# Fitting a helical minibinder to a TetR family regulator

A tryptophan sits in one of the helices of this site, with tyrosines close by and a mix of greasy and charged side chains around them. The target is a TetR family transcriptional regulator from Sporolactobacillus, possibly just one domain of it.

Target sequence: MEKKLTRAEEYKRTQQKIIQIANQLFMKNGYNAVSTRKIAKECGLTQPALYHHFRDKESIYLAVIYHITADIRQEFSRLKDHNLYDPPKVILNNMLLILIEKHPTNIMMMIQDILNELDKKNQYILYELWQQTYLSPFKELFAEWAKHGLIREHLDIDAAARFCLSSIVPLTSKHSVTAKESSLSDRLNATIDFLLYGLLK

Starting binder: SSSSDLTEEELDRAWRRLRRRAKRAIRAAMRLLESDSDGSDAVIARIYAEYDEVGKEDNPYTQMFRDPLLFLAAFLAISLDKKRARR

Here is the predicted structure of the unmutated complex.
């Protein structure tokens, strides 16, 4: 038996519907081609009802980007619960797999739309979201390892996190320096061994 | 001197300059991807070239524009690698 929704629950359900439909429209047509009128129409809402949830088109787009990246943040958060129990190699492998498996598929159009269409303030907000989503999990992992004496002295944790993110490029290329003709799993293992040798005591 | 000493006008010029560079990098990458040839290494090399150029700047916006280029190179490499595996 379905529960009757409270006013707050109905508000959230409507907001999620707007985000889901706007996500489809933005990712199909690009930011500039989508109007708030079209979003409202596809949601079965009047424009005033849409504005009850979102101030303007940019605020809807920000919410869409938060939605798109939420799964990755949830996966990294799930791994964080196990960081003290698993070997560093296992943890880092699983984090890099999240990036390989769950990266946004339409990232080129997203970056183009952000650069072309959003104001400076909102571009900065999305840069902070990028840091929270992709960079902070590695920085937090290495900080926790440092707290437990696992990290070599004087490591620049910020630089190490960025280096781990950059390591994906040579990992996936057929012309990478880390691999001959080998599986992704083999290349990932080799890359992680190199990273950990540089990080751990 | 630190980047906190920049005037509002200098900061705005820096933001516009870096935004322009990033936009050019994205447009160039998109044109290379539209090519049917083996442009994957060329696309990534173009992005890293812009990453290096942005890195020569020392202002509050440097990392804001540099970090997305690093990420773009990584995710584009994944996408192109998966495309090649399907063929």
């Amino acid at each position: 038996m379905e529960k009757k929704l409270t006013r707050a629950e109905e508000y959230k359900r409507t907001q999620q519907k707007i985000i889901q439909i706007a996500n489809q429209l933005f990712m199909k047509n690009g930011y500039n081609a989508v109007s708030t009128r079209k979003i409202a129409k596809e949601c079965g809402l009047t424009q005033p009802a849409l504005y009850h949830h979102f101030r303007d088109k940019e605020s809807i787009y920000l919410a869409v980007i938060y939605h798109i990246t939420a799964d990755i943040r949830q996966e990294f958060s799930r791994l964080k619960d196990h960081n003290l129990y698993d070997p560093p190699k296992v943890i880092l492998n699983n984090m890099l797999l999240i990036l390989i498996e769950k990266h946004p598929t339409n990232i080129m159009m997203m970056i183009q739309d952000i650069l072309n269409e959003l104001d400076k303030k909102n571009q900065y907000i999305l840069y902070e979201l990028w840091q929270q989503t992709y960079l902070s999990p590695f920085k937090e992992l290495f900080a926790e390892w440092a707290k437990h004496g696992l990290i070599r002295e004087h490591l620049d944790i910020d630089a190490a996190a960025r280096f781990c993110l950059s390591s994906i490029v040579p990992l996936t290329s057929k012309h990478s320096v880390t691999a001959k003709e080998s599986s992704l799993s083999d290349r990932l293992n080799a890359t992680i061994d190199f990273l950990l040798y540089g990080l751990l005591k | 001197s630190s980047s906190s000493d920049l005037t509002e006008e200098e900061l705005d010029r820096a933001w516009r300059r870096l935004r322009r560079r990033a936009k050019r990098a994205i447009r160039a990458a998109m044109r290379l991807l539209e090519s049917d040839s083996d442009g994957s290494d060329a696309v990534i090399a173009r992005i890293y070239a812009e990453y290096d150029e942005v890195g020569k700047e020392d202002n509050p916006y440097t990392q804001m524009f540099r970090d997305p280029l690093l990420f773009l190179a990584a995710f584009l490499a994944i996408s192109l690698d998966k495309k090649r595996a399907r063929r």

The binder has 87 residues, so every residue numbered 99 or higher belongs to the target. Its first and third helices make most of the contacts. All structures and outcomes here are computed, not measured. Each mutant is compared with the template, the best design up to that point.

## M30R

Met30, in the binder's first helix, rests against the target's Met108 and Gln112. What happens with arginine there? The mutant comes out ahead in the prediction and becomes the template. Arg30 keeps the Met108 contact and hydrogen bonds to Gln112, so a long stem with a polar tip probably suits this mixed surface.

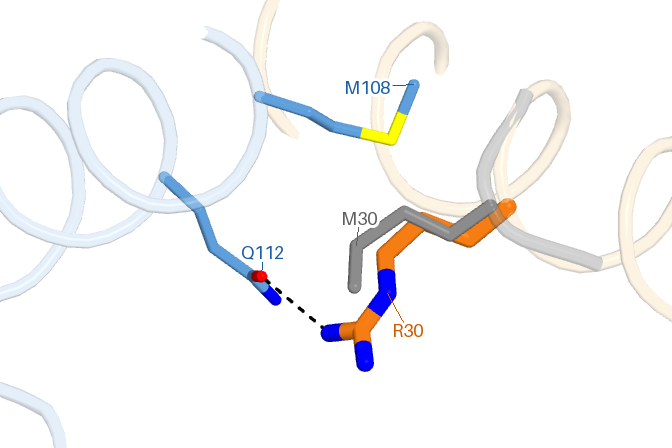
M30R with the target's Met108 and Gln112, showing the old side chain in gray, the new one in orange and target residues in blue. Here and below, any dashes link polar atoms that lie close in one sampled model; the text follows the consensus of the predictions, so the two can differ.

## R30Y and M64I

Arg30 holds Met108 and Gln112, while Met64, in the third helix, lies against Gln123, Tyr124 and Tyr127. How do tyrosine and isoleucine fare in their places? The pair lands far behind in the prediction. Tyr30 only grazes the target, and Ile64 loses Gln123. Either substitution could be responsible.

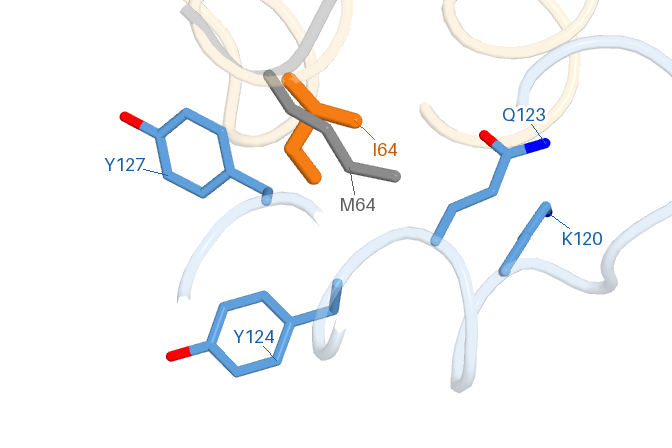
M64I beside the target's Gln123, Tyr124 and Tyr127.

## F75N

Phe75, in the third helix, nestles among Leu99, His103, Pro104 and Tyr134. Can asparagine take over? It comes out behind. The binder shifts, and Asn75 meets Val169 instead. A small polar group likely cannot fill the ring's largely hydrophobic pocket.

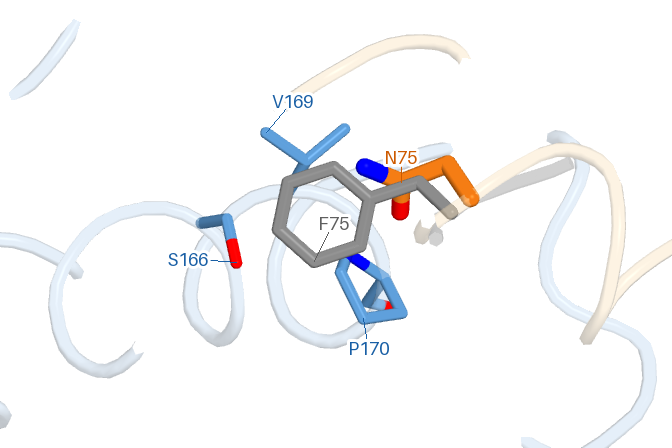
F75N near the target's Ser166, Val169 and Pro170, with the old binder laid onto the new pose.

## I78V

A turn further on, Ile78 touches Ile100, His103 and Ile168. Does removing one carbon matter? The prediction stays level. Val78 gives up Ile168 but retains Ile100 and His103, which is apparently enough.

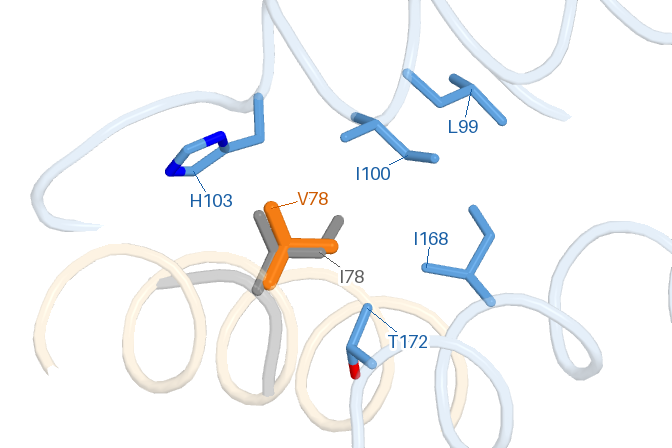
I78V with the target's Ile100, His103 and Ile168.

## Q63M

Gln63, in the third helix, only brushes Tyr127 and Arg162. What does methionine do here? The mutant ties with the template. Met63 leans on Arg162 and its backbone hydrogen bonds to Tyr127, with no evident benefit.

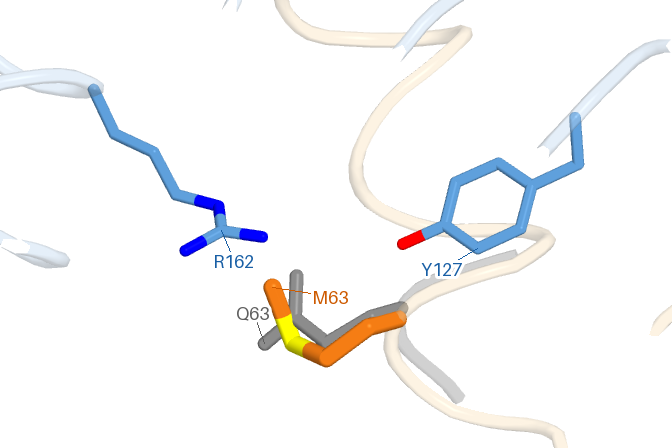
Q63M next to the target's Tyr127 and Arg162.

## W15Y and R30M

Trp15, in the first helix, lies against Lys120, and Arg30 contacts Met108 and Gln112. What if one becomes tyrosine and the other returns to methionine? The result is roughly even. Tyr15 keeps Lys120 and adds a hydrogen bond to Gln123, while Met30 touches only Met108. A gain may offset a loss, but the pair cannot show that.

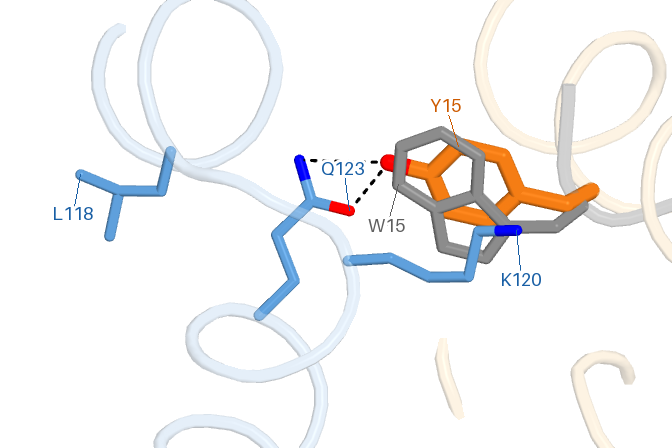
W15Y with the target's Lys120 and Gln123.

## F71W

Phe71, in the third helix, sits against Ile107, Trp130 and Tyr134. How does a larger ring fare? It comes out level in the prediction. Trp71 keeps those neighbors and reaches Ile111, suggesting spare room that brings no reward when filled.

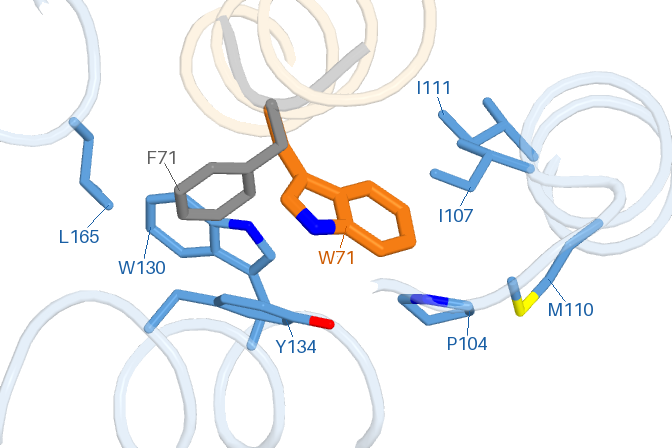
F71W among the target's Ile107, Ile111, Trp130 and Tyr134.

## W15F and D38R

Trp15 covers Lys120, and the binder's loop residue Asp38 just skims Lys174. What follows from phenylalanine and arginine here? Little changes. Phe15 still rests on Lys120, and Arg38 finds no lasting partner. Different aromatic rings seem able to cover this lysine.

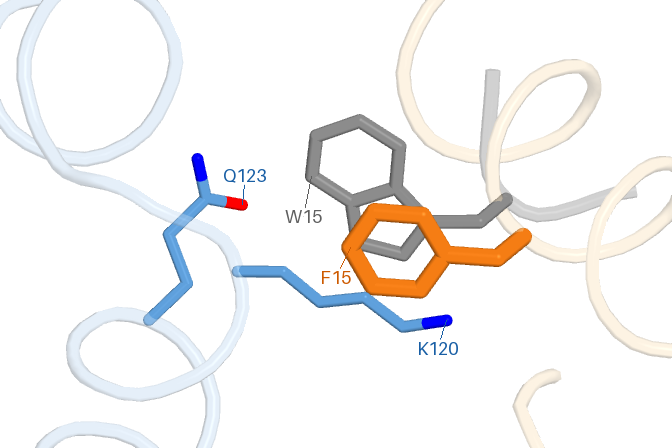
W15F near the target's Lys120 and Gln123.

## Q63E

Gln63 sits at the fringe of Tyr127 and Arg162. Does a negative charge make a difference? The prediction calls it a draw. Glu63 forms a salt bridge with Arg162, but perhaps the cost of shedding water cancels the attraction.

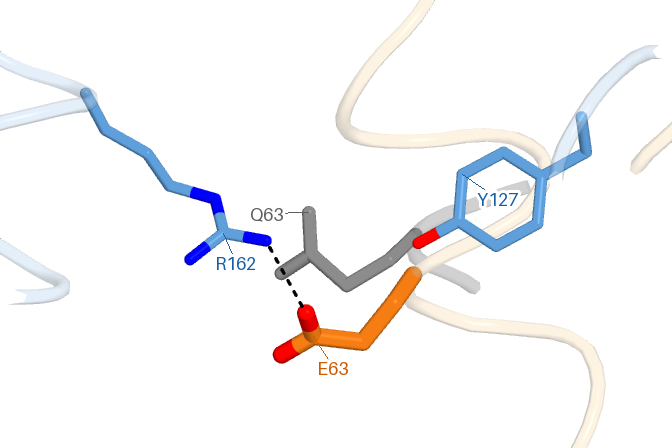
Q63E with the target's Tyr127 and Arg162.

## K23S

Lys23, in the first helix, leans on Leu115 and hydrogen bonds to Asn116. How does the much shorter serine compare? It keeps pace with the template. Ser23 preserves the Asn116 bond, and the binder's Arg19 now lies against Leu115, possibly compensating for the missing stem.

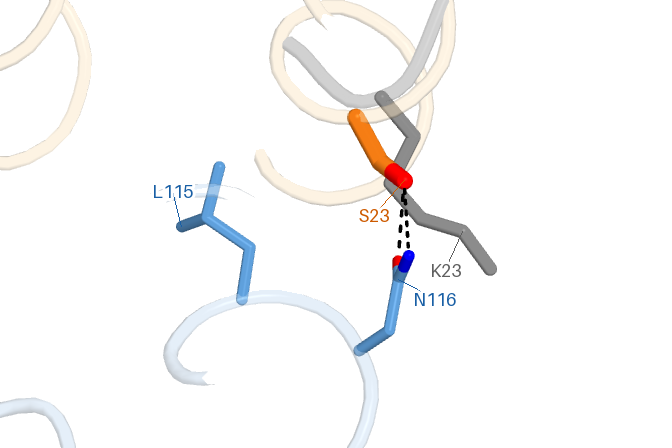
K23S beside the target's Leu115 and Asn116.

## A74V and A77S

In the third helix, Ala74 touches Ile168, and Ala77 hardly reaches Val169 and Thr172. What do valine and serine bring? This mutant comes out ahead in the prediction, and both substitutions join Arg30 in the template. Val74 contacts Leu165, Ile168 and Val169, while Ser77 settles against Val169 and Thr172. The slightly larger side chains probably close gaps along this stretch, though their separate contributions are unknown.

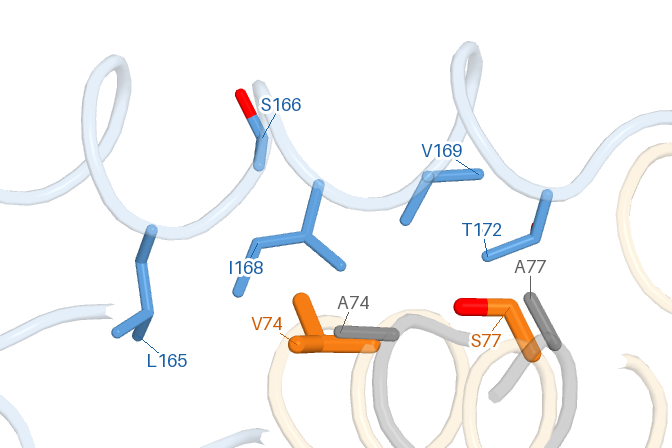
A74V and A77S with the target's Leu165, Ile168, Val169 and Thr172.

## I44S and L72R

Ile44, in the second helix, grazes Val169, and Leu72, in the third, presses on Met108. Where do serine and arginine leave the design? It falls far behind, and the prediction finds no reliable binding arrangement. A charge in a greasy patch could be the cause, as could weaker packing within the binder, but there are no trustworthy contacts to check.

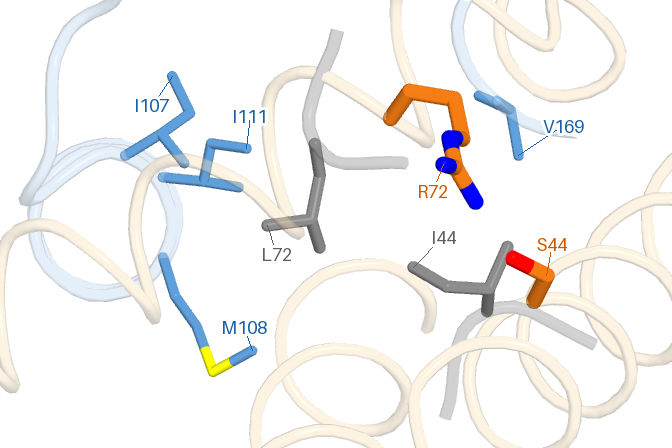
L72R and I44S near the target's Met108 and Val169, with the mutant laid onto the earlier design's pose.

## F75Y

In the current template, Phe75 is surrounded by His103, Pro104, Ile107 and Tyr134. What does an added hydroxyl do? The mutant comes out far behind in the prediction. The binder moves, putting Tyr75 against Met108, Val169 and Pro170. As with asparagine, the pocket seems a poor home for a polar group, and the extra length may also crowd it.

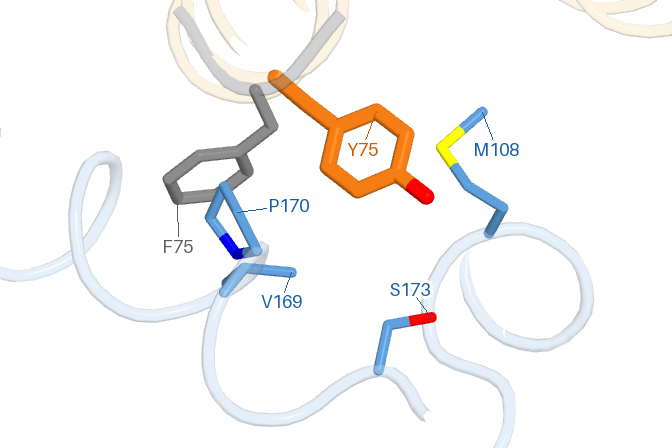
F75Y near the target's Met108, Val169 and Pro170, with the old binder laid onto the new pose.

## R19Q

Arg19, in the first helix, hydrogen bonds to the backbone of Leu115. Can neutral glutamine stand in? The two finish about even. Gln19 keeps that bond and adds one to Gln123, so the charge appears dispensable.

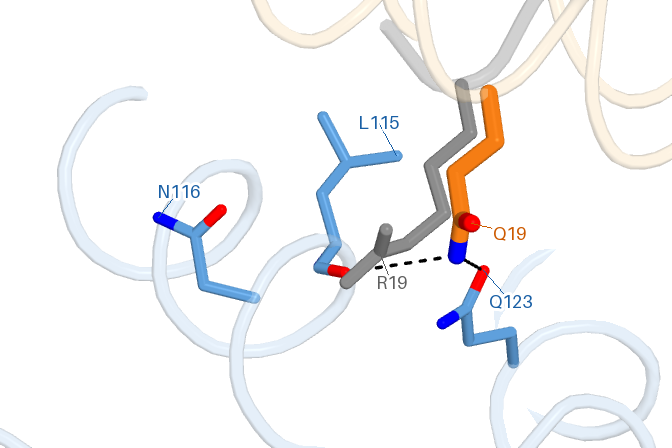
R19Q with the target's Leu115, Asn116 and Gln123.

## R16D

Arg16, also in the first helix, makes no consistent contact with the target. Does reversing its charge register? The prediction hardly moves. Asp16 stays clear of the target too, which likely explains the indifference.

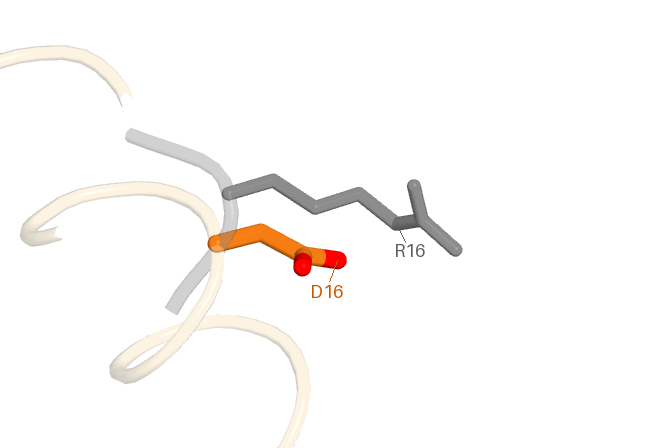
R16D, with no target residue close enough to be drawn.

## S3A and S79L

Ser3, in the binder's opening loop, has no regular target partner, while Ser79, in the third helix, hydrogen bonds to His103. How do alanine and leucine compare? Together they come out behind. Ala3 remains out of contact, and Leu79 rests on His103 and Met108 but cannot make the hydrogen bond. That loss is a plausible cause, although neither substitution is tested alone.

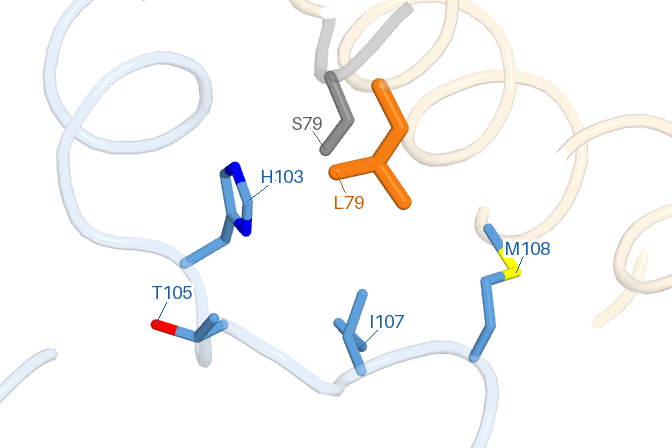
S79L beside the target's His103 and Met108.

## M64I

Met64 spans Gln123, Tyr124 and Tyr127. How does isoleucine do on its own? It trails the template in the prediction. Ile64 keeps the tyrosines but again loses Gln123. A shorter, branched side chain probably cannot follow this surface as methionine does, which may also explain part of the earlier drop alongside R30Y.

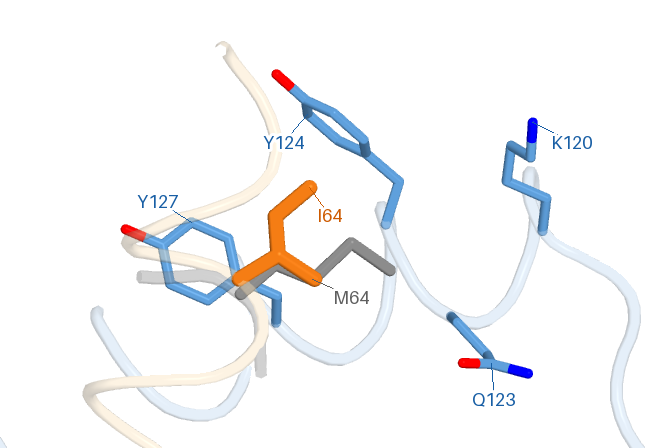
M64I with the target's Gln123, Tyr124 and Tyr127.

## R30H and F75L

Arg30 engages Met108 and Gln112, and Phe75 occupies the pocket of His103, Pro104, Ile107 and Tyr134. What about histidine and leucine? The mutant ends up behind. His30 scarcely reaches Met108, and Leu75 keeps only His103 and Ile107. Both seem to cover less of the target, so the blame cannot be assigned.

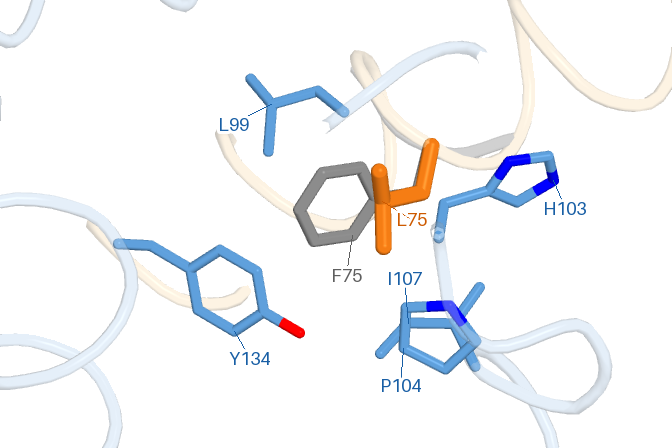
F75L among the target's His103, Pro104, Ile107 and Tyr134.

## What this target wants

The best design carries M30R, A74V and A77S. It comes out far ahead of the start in the prediction, with a confidently modelled interface.

Final binder: SSSSDLTEEELDRAWRRLRRRAKRAIRAARRLLESDSDGSDAVIARIYAEYDEVGKEDNPYTQMFRDPLLFLAVFLSISLDKKRARR

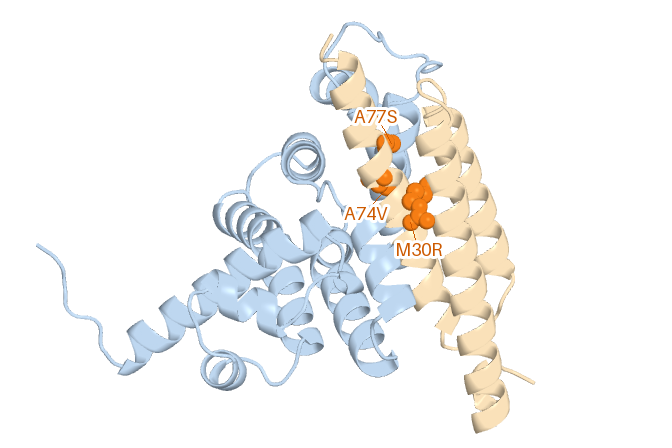
The final complex, with the target in pale blue, the binder in pale orange and side chains that differ from the start as orange spheres.

The predictions favor a hydrophobic core on the binder's third helix. Position 75 does best as phenylalanine, facing His103, Pro104, Ile107 and Tyr134. Position 71 takes phenylalanine or tryptophan against Trp130, and position 78 takes isoleucine or valine against Ile100. Flexible Met64 suits Gln123 and its neighboring tyrosines, while Val74 and Ser77 together fit the stretch from Leu165 to Thr172.

Around that core, the predictions lean toward Arg30, which reaches both Met108 and Gln112. Salt bridges from Asp67 to Arg162 and from Asp81 to Arg187 appear in both the starting and final models, though neither aspartate is varied. Positions 15, 16, 19, 23 and 63 tolerate the substitutions tried, and new hydrogen bonds or salt bridges there bring no clear predicted gain.

The clearest things to avoid are polar side chains at position 75 and isoleucine at 64. On the weaker evidence of paired substitutions, the predictions also favor keeping rings out of position 30, keeping Ile44 and Leu72 hydrophobic, and leaving Ser79 to hydrogen bond with His103.